The target was a phosphoribosyltransferase domain-containing protein from Jeotgalibaca, or possibly one domain of it: MALFHDRQDAGSQLATKLSHYQHQDVVVYALPRGGLPIANEIAHYLSAPLELLITHKIGHPFNTEYAIGAISENGKAIYNPSEIMKVDDDWLMYEEAKLKNEIKRRRLKYKKQDDHPSLIGKTAILVDDGIATGYTMLAAIDDIKKKNPKAIVVAIPVIPEFMAQKLEQAIQEVVTVERTRHYLGAVSAYYEQFNQLSDDDVITSLQFRASTTNS

The starting design was a 66-residue minibinder: MTAKELKAILMVLDARLEMLKEQNEEGPSPEVDRQIATVRAIINVIFAELLEAMEEEEREEEEDNQ

The two are predicted to dock like this:
């Protein structure tokens, strides 16, 4: 039983939960790729600028699909200490450098510069399509703090209760459509359609927004 | 199995998984999807065994140092 038809539907529902940020000085940060359709709906609703906050999961050296942390474009790597106790430090250094280069490559490919080097006086709203382990969102929060925002808000359509509580200790607010103690184990379980987004999907979406907002 | 033996197996399987994922990017294939799912499942089982083996070997080393 899915809560959302697709990411656009999730974005529309989530945006109405953010009505108290209308008329505030906010910048919406999408975590690509999945966060972008949702962030587009929010930025449109709030009449706010949209930026990209590019992160990458860090996989275990012996199981690349098993996330042990995440890294952001301008921040430090974030790890779960219990997951890396026996991982070689030199391997971690090389992996971090490789993933930073991949993030730079994606930034160049998307052709979208961050027009907000400082967020003094502004609220940053960080958006993804869901959250499970939270590594990428924690890395994103660390990255945004370097811009000195007035406040950080995380907007996520669905989130496990324990993760929401953890984030609330570090940021001003977690805004969500569904906050559950009985998480279904995968973000995709909450969507009827959860297609994998390509880099071209991101580029096309950014080009369309630029042509319609003229801001 | 020892942690060393499990690591060796995982290196082979993870490399195989990456090859299958690259093959699938050129075009969808139900056969390749099935192979990916199978390799993924095996990796998850062996990875859990690796974590247990590493914890046991660490405990044994701590006992030997006391």
């Amino acid at each position: 039983m899915a809560l959302f038809h697709d990411r656009q539907d999730a974005g529309s529902q989530l945006a109405t939960k953010l009505s108290h940020y209308q008329h505030q000085d906010v910048v919406v940060y999408a975590l690509p790729r999945g966060g972008l359709p949702i962030a587009n709906e929010i930025a449109h609703y709030l009449s706010a600028p949209l930026e990209l906050l590019i992160t990458h999961k860090i996989g275990h050296p012996f199981n690349t699909e098993y996330a042990i942390g995440a890294i952001s474009e301008n921040g430090k790597a974030i790890y779960n200490p219990s997951e890396i106790m026996k991982v070689d430090d030199d391997w971690l250094m090389y992996e971090e450098a490789k993933l930073k280069n991949e993030i730079k490559r994606r930034r160049l490919k998307y052709k979208k510069q961050d027009d907000h080097p400082s967020l003094i006086g502004k609220t940053a709203i960080l958006v993804d399509d869901g959250i499970a382990t939270g590594y990428t969102m924690l890395a994103a929060i660390d990255d945004i703090k370097k811009k000195n925002p007035k406040a950080i808000v995380v907007a996520i359509p669905v989130i496990p209760e324990f993760m929401a509580q953890k984030l609330e200790q570090a940021i001003q607010e977690v805004v969500t459509v569904e906050r559950t103690r009985h998480y279904l184990g995968a973000v995709s379980a909450y969507y009827e359609q959860f297609n994998q987004l390509s880099d071209d999907d991101v580029i096309t979406s950014l080009q369309f927004r630029a042509s319609t907002t003229n801001s | 199995m020892t942690a060393k033996e499990l690591k060796a197996i995982l290196m082979v399987l993870d490399a195989r998984l990456e090859m299958l994922k690259e093959q699938n990017e050129e075009g969808p294939s139900p056969e390749v999807d099935r192979q990916i799912a199978t390799v993924r499942a095996i990796i998850n089982v062996i990875f859990a065994e690796l974590l247990e083996a590493m914890e046991e070997e660490e405990r044994e080393e701590e006992e030997d140092n006391q």

The site centred on a target loop running from H60 to Y66, together with K86 on a target helix. The binder met it with two helices. K7, L10 and M11 of the first helix and L50 of the second surrounded the target's F62, while binder F47 rested against target H60, N63 and Y66. Binder D14 hydrogen-bonded to target T64, and binder K21 and R40 formed salt bridges with target E65.

All structures and binding outcomes here were computed from a model of the interface, and none was measured. Each step introduced two substitutions into the parent sequence, the best design up to that point, and was judged against it.

As far as predicted binding went, the first step, V to T at position 39 with E to V at position 52, was neutral. Both positions lay on the binder's second helix, and neither held a lasting contact with the target before or after. Their polarity apparently mattered little to the interface, and the parent sequence was retained.

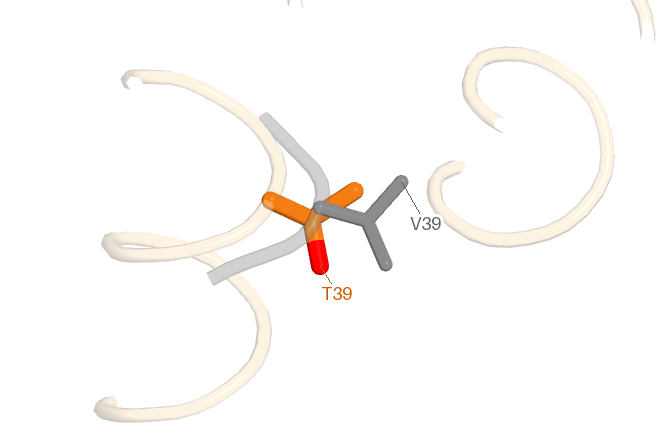
V to T at binder position 39, with the old side chain gray and the new one orange; target residues, blue in close-ups, are too distant to appear. Throughout, dashed lines are the polar contacts of just the one model drawn; a bond that most other predictions lack is treated as absent in the text.

The next step combined I to M at position 43 with L to F at position 50. Relative to the parent sequence, predicted affinity was greatly lowered. Binder I43 had rested against target N63 and binder L50 against target F62, but the variant could not be placed reliably on the target. A longer methionine or a bulkier phenylalanine may have spoiled a close fit.

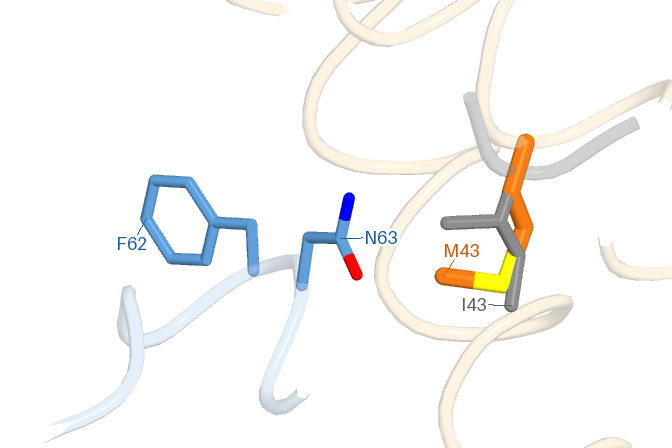
I to M at binder position 43, with target F62 and N63.

The effect of K to Y at position 21 and R to K at position 40 on modelled binding was strongly negative. Both original side chains had formed salt bridges with target E65, and the variant had no dependable bound structure. Tyrosine removed one positive charge, while lysine kept the other but lacked arginine's broad guanidinium group. Together they probably served the glutamate poorly.

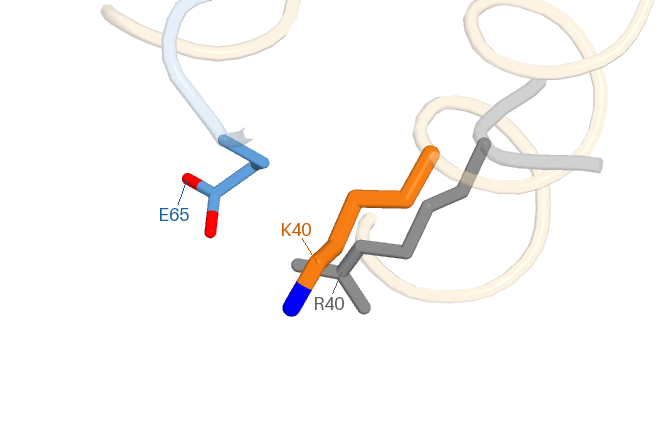
R to K at binder position 40, with target E65.

For the variant with L to R at position 10 and F to I at position 47, computed affinity fell steeply. Binder L10 had touched target F62, and binder F47 had spanned target H60, N63 and Y66. No convincing complex emerged. A charge beside the target's phenyl ring and the loss of the binder's broad aromatic surface were both plausible causes.

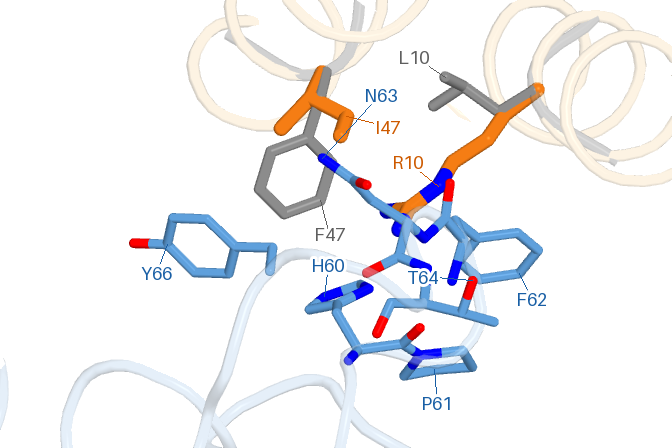
L to R at binder position 10 and F to I at 47, overlaid on the parent pose, with target H60 through T64 and Y66.

The variant with M to R at position 11 and E to A at position 22 was predicted to leave the binder about as able to bind the target. Binder M11 had lain against target F62, whereas arginine only grazed it, and position 22 had no regular contact in either form. Position 11 thus seemed able to accommodate a flexible, charged side chain. The parent sequence stayed in place.

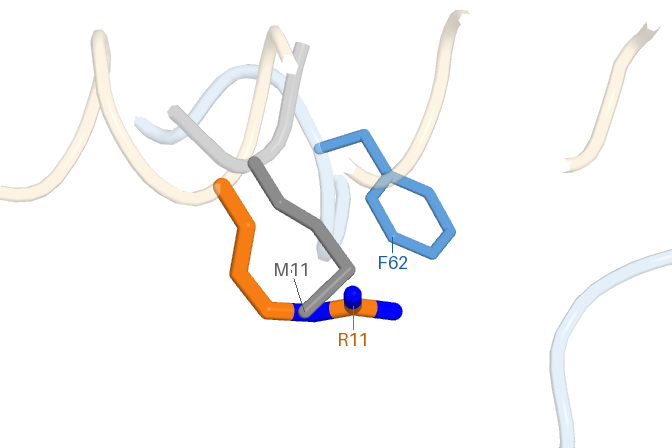
M to R at binder position 11, with target F62.

Modelled binding after D to I at position 14 and R to L at position 40 deteriorated. Isoleucine gave up the hydrogen bonds to target T64 and leaned against target F62 instead. Leucine still touched target E65 but could not form a salt bridge, and binder L17 lost contact with that glutamate. Binder N44 gained a hydrogen bond to target N63, and binder F47 reached target F62, but these gains apparently did not repay the lost polar interactions.

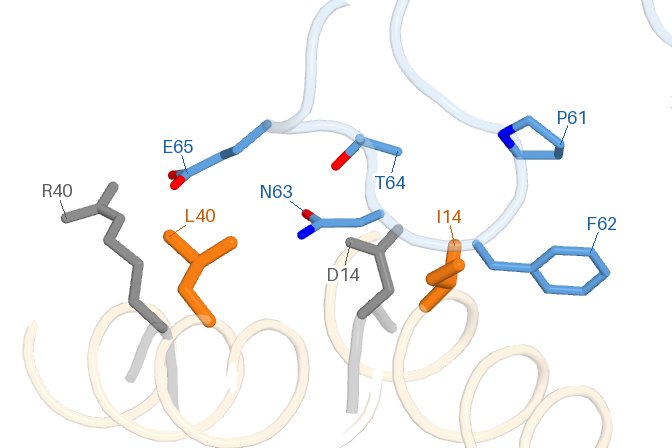
D to I at binder position 14 and R to L at 40, with target P61 through E65.

In terms of predicted binding, K to L at position 7 with L to K at position 10 was highly detrimental. Both residues had bordered target F62, and exchanging them left the binder without a well-defined pose. Because the overall composition was unchanged, the result suggested that the placement of charged and nonpolar groups around the ring mattered.

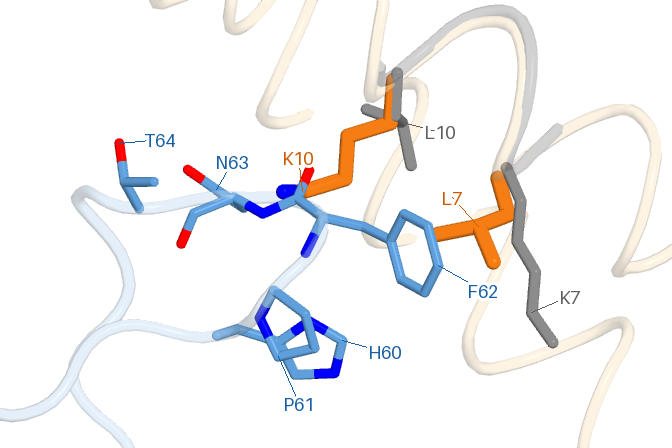
K to L at binder position 7 and L to K at 10, overlaid on the parent pose, with target H60 through T64.

The following step paired M to L at position 11 with D to A at position 33. Predicted affinity was raised, and this variant became the parent sequence. Leucine kept methionine's contact with target F62, while position 33 remained away from the target. The less flexible leucine may have settled against the ring at lower cost, and alanine generally favors a helix more than aspartate does. The contacts alone did not explain the gain or divide the credit.

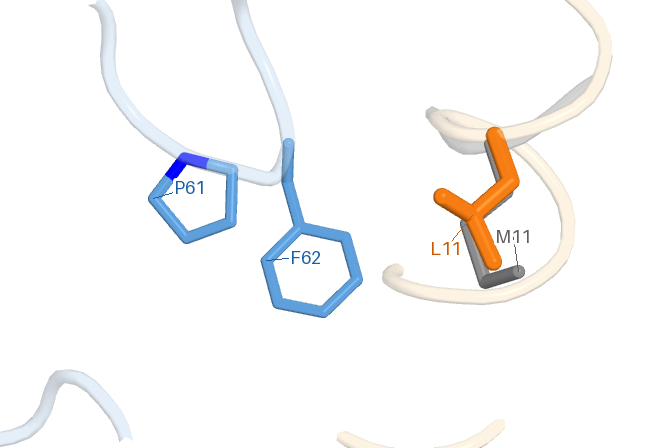
M to L at binder position 11, with target P61 and F62.

The effect of L to W at position 11 and D to S at position 14 on computed binding was severely negative. The new parent's L11 had met target F62, and its D14 had bonded to target T64, but the variant's placement was uncertain. A rigid indole may have been too bulky where methionine, leucine and flexible arginine had fitted, and serine may have been too short to reach the threonine.

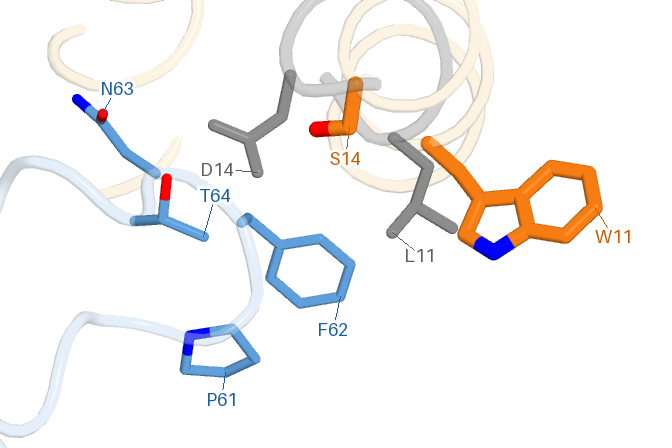
L to W at binder position 11 and D to S at 14, with target P61 through T64.

For the variant with L to I at position 17 and M to Y at position 54, predicted affinity fell. Isoleucine lost leucine's contact with target E65, while tyrosine lay against target K86 as methionine had. Binder D14 also lost its hold on target T64, including the hydrogen bonds. That loss may have outweighed new contacts from binder N44 to target N63, binder F47 to target F62, and binder E57 to target K86.

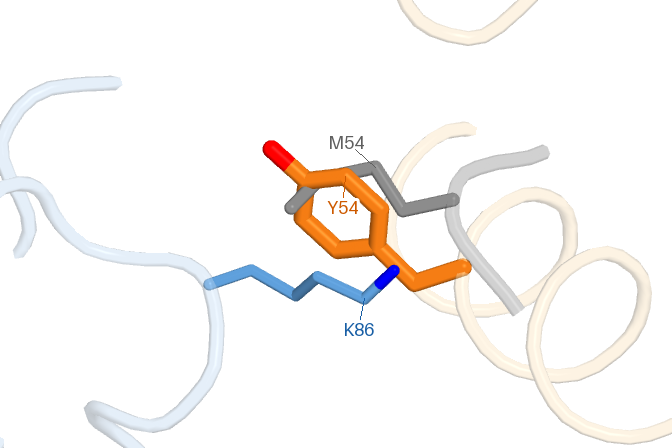
M to Y at binder position 54, with target K86.

The variant with L to K at position 10 and F to Y at position 47 was expected to be far less able to bind the target. The original residues had covered target F62 and the nearby H60, N63 and Y66, and no trustworthy pose remained. Every positive charge tried at position 10 had accompanied such a result, which suggested a need for a nonpolar residue, although another substitution was always present.

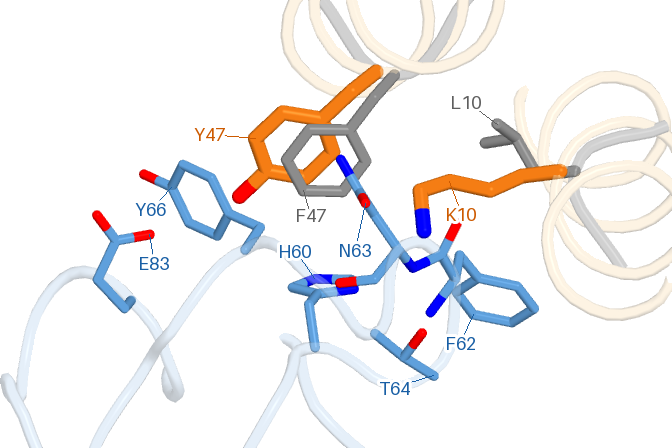
L to K at binder position 10 and F to Y at 47, overlaid on the parent pose, with target H60, F62, N63, T64, Y66 and E83.

Predicted binding after E to K at position 25 and N to G at position 65 remained comparable. Binder E25 had only brushed target Q196, and lysine made no lasting contact. Position 65, at the binder's far end, was free of the target in both forms. Even a charge reversal seemed unimportant at this periphery, and neither substitution was carried forward.

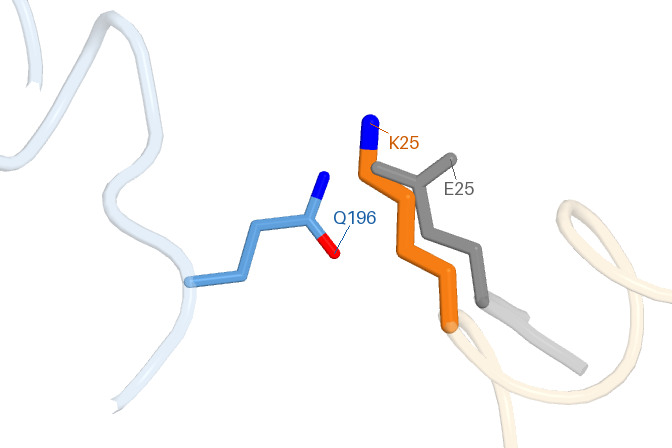
E to K at binder position 25, with target Q196.

As far as modelled binding went, K to L at position 7 with K to A at position 21 was very detrimental. The first lysine had lain alongside target F62, and the second had paired with target E65. The complex could no longer be modelled with confidence. Alanine, like tyrosine earlier, could not supply the salt bridge at position 21, although the change at position 7 might equally have been responsible.

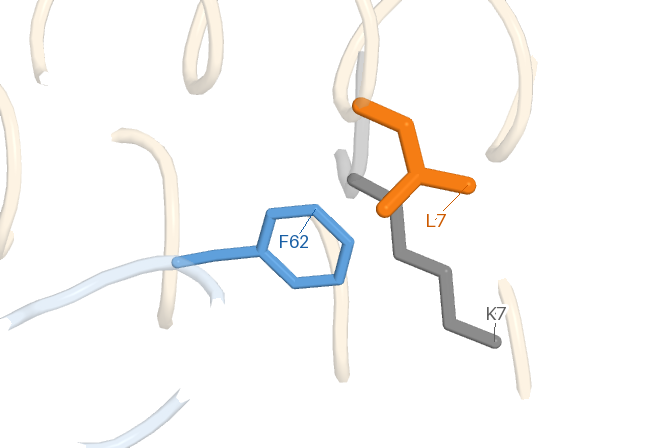
K to L at binder position 7, with target F62.

Another step joined K to L at position 7 with I to Q at position 43. Computed affinity was sharply lowered, and again no reliable pose was found. Glutamine put a polar amide where isoleucine had met target N63. Leucine at position 7 had now fared badly with three different partners, suggesting that lysine suited the edge of target F62, perhaps by laying its long chain against the ring while its charge stayed in water.

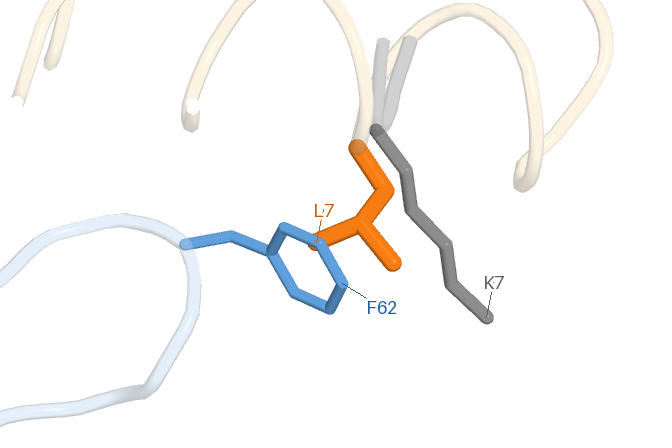
K to L at binder position 7, overlaid on the parent pose, with target F62.

The effect of D to N at position 14 and L to R at position 51 on predicted binding was positive, and this variant became the parent sequence. Asparagine preserved the hydrogen bonds to the side chain and backbone of target T64 and added one to the backbone of target F62. Its amide can donate a hydrogen bond, which a charged aspartate cannot. Binder L51 had made no regular contact, whereas arginine hydrogen-bonded to target Y66 and formed a salt bridge with target E83.

Either substitution could have supplied the gain. Contacts from binder N44 to target N63 and binder F47 to target F62 also appeared, but these had arisen in poorer variants too and were evidently not sufficient.

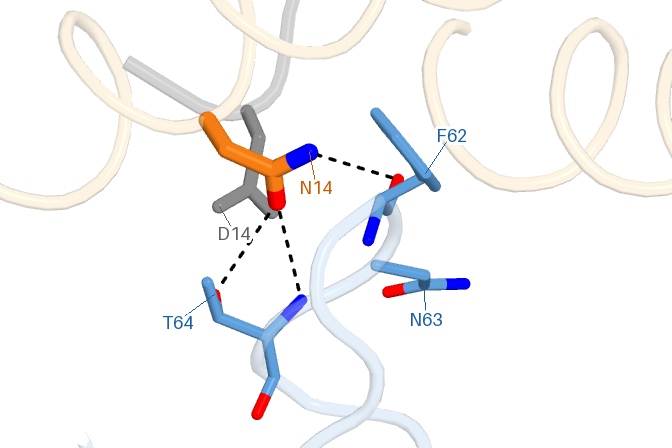
D to N at binder position 14, with target F62, N63 and T64.

For the variant with F to Y at position 47 and E to M at position 58, modelled affinity fell. Tyrosine kept phenylalanine's contacts with target H60, F62, N63 and Y66. Methionine, however, lost the salt bridge to target K86, and binder R51 now lay close to that positively charged lysine. Poorer electrostatics offered a likely explanation, though a cost from the added hydroxyl could not be excluded.

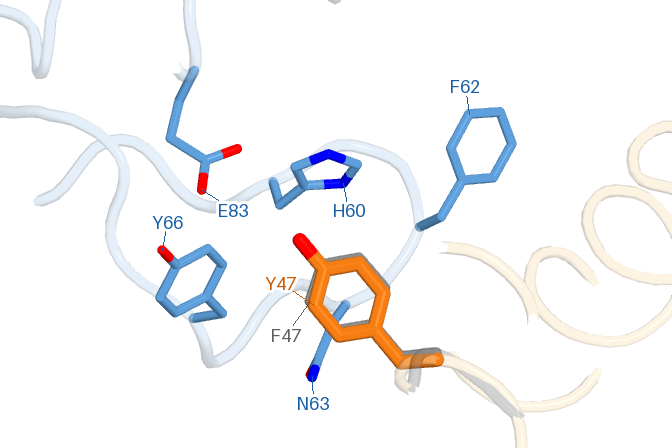
F to Y at binder position 47, with target H60, F62, N63, Y66 and E83.

The variant with I to R at position 43 and F to L at position 47 was predicted to be much less able to bind the target. It had no credible bound arrangement. Arginine brought a long, charged side chain to isoleucine's place against target N63, and leucine, like isoleucine earlier at position 47, probably covered less of the loop than an aromatic ring did.

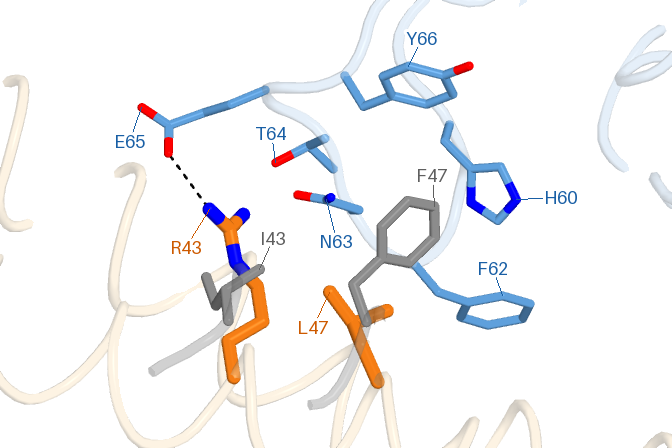
I to R at binder position 43 and F to L at 47, with target H60 and F62 through Y66.

Computed binding after K to Y at position 7 and F to Y at position 47 deteriorated greatly. Both original residues had touched target F62, and the variant's pose was unresolved. Since tyrosine at position 47 had once been compatible with a bound structure, suspicion fell on the replacement of K7, or on crowding by the two new side chains together.

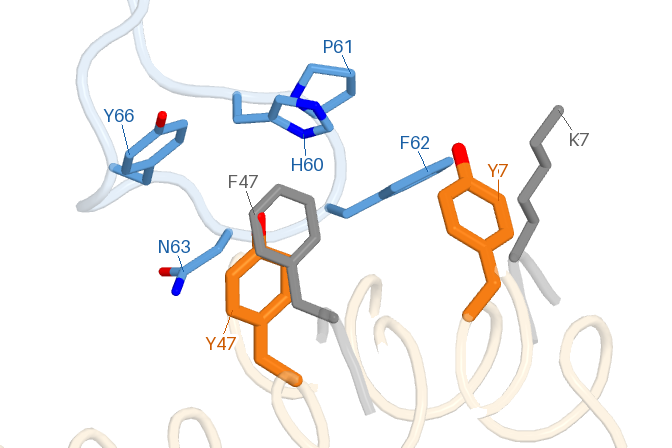
K to Y at binder position 7 and F to Y at 47, with target H60 through N63 and Y66.

The best design overall carried M to L at position 11, D to N at position 14, D to A at position 33 and L to R at position 51. It was predicted to bind far better than the starting design, with a confidently modelled interface.

Its sequence was: MTAKELKAILLVLNARLEMLKEQNEEGPSPEVARQIATVRAIINVIFAELREAMEEEEREEEEDNQ

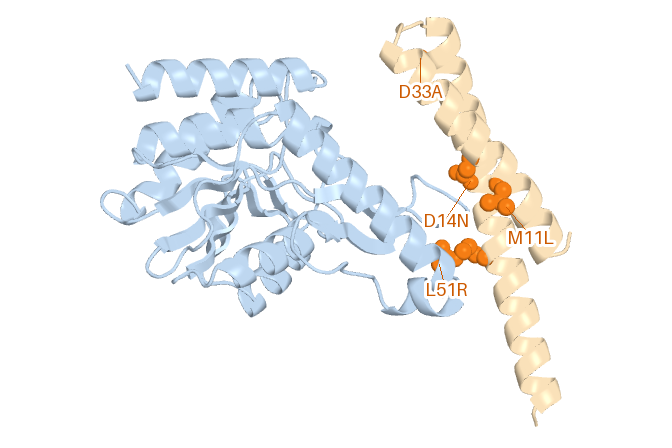
The final complex, with the target pale blue, the binder pale orange and the side chains that differ from the start shown as orange spheres.

The predictions favored a binder that enclosed target F62 with the long chain of K7, leucines at positions 10, 11 and 50, and F47, whose ring also covered target H60, N63 and Y66. Compact, nonpolar I43 suited the surface of target N63. Around this core they favored matched polar groups on the binder: an amide at position 14 for target T64 and the loop backbone, N44 for target N63, positive K21 and R40 for target E65 with L17 alongside, arginine at position 51 for target Y66 and E83, and negative E58 for target K86.

Because substitutions came in pairs, each preference remained an inference. The predictions argued against a positive charge at binder position 10, large rings at positions 11 and 50, replacement of K7, I43 or F47, and loss of the hydrogen bonds to target T64 or the salt bridges to target E65 and K86.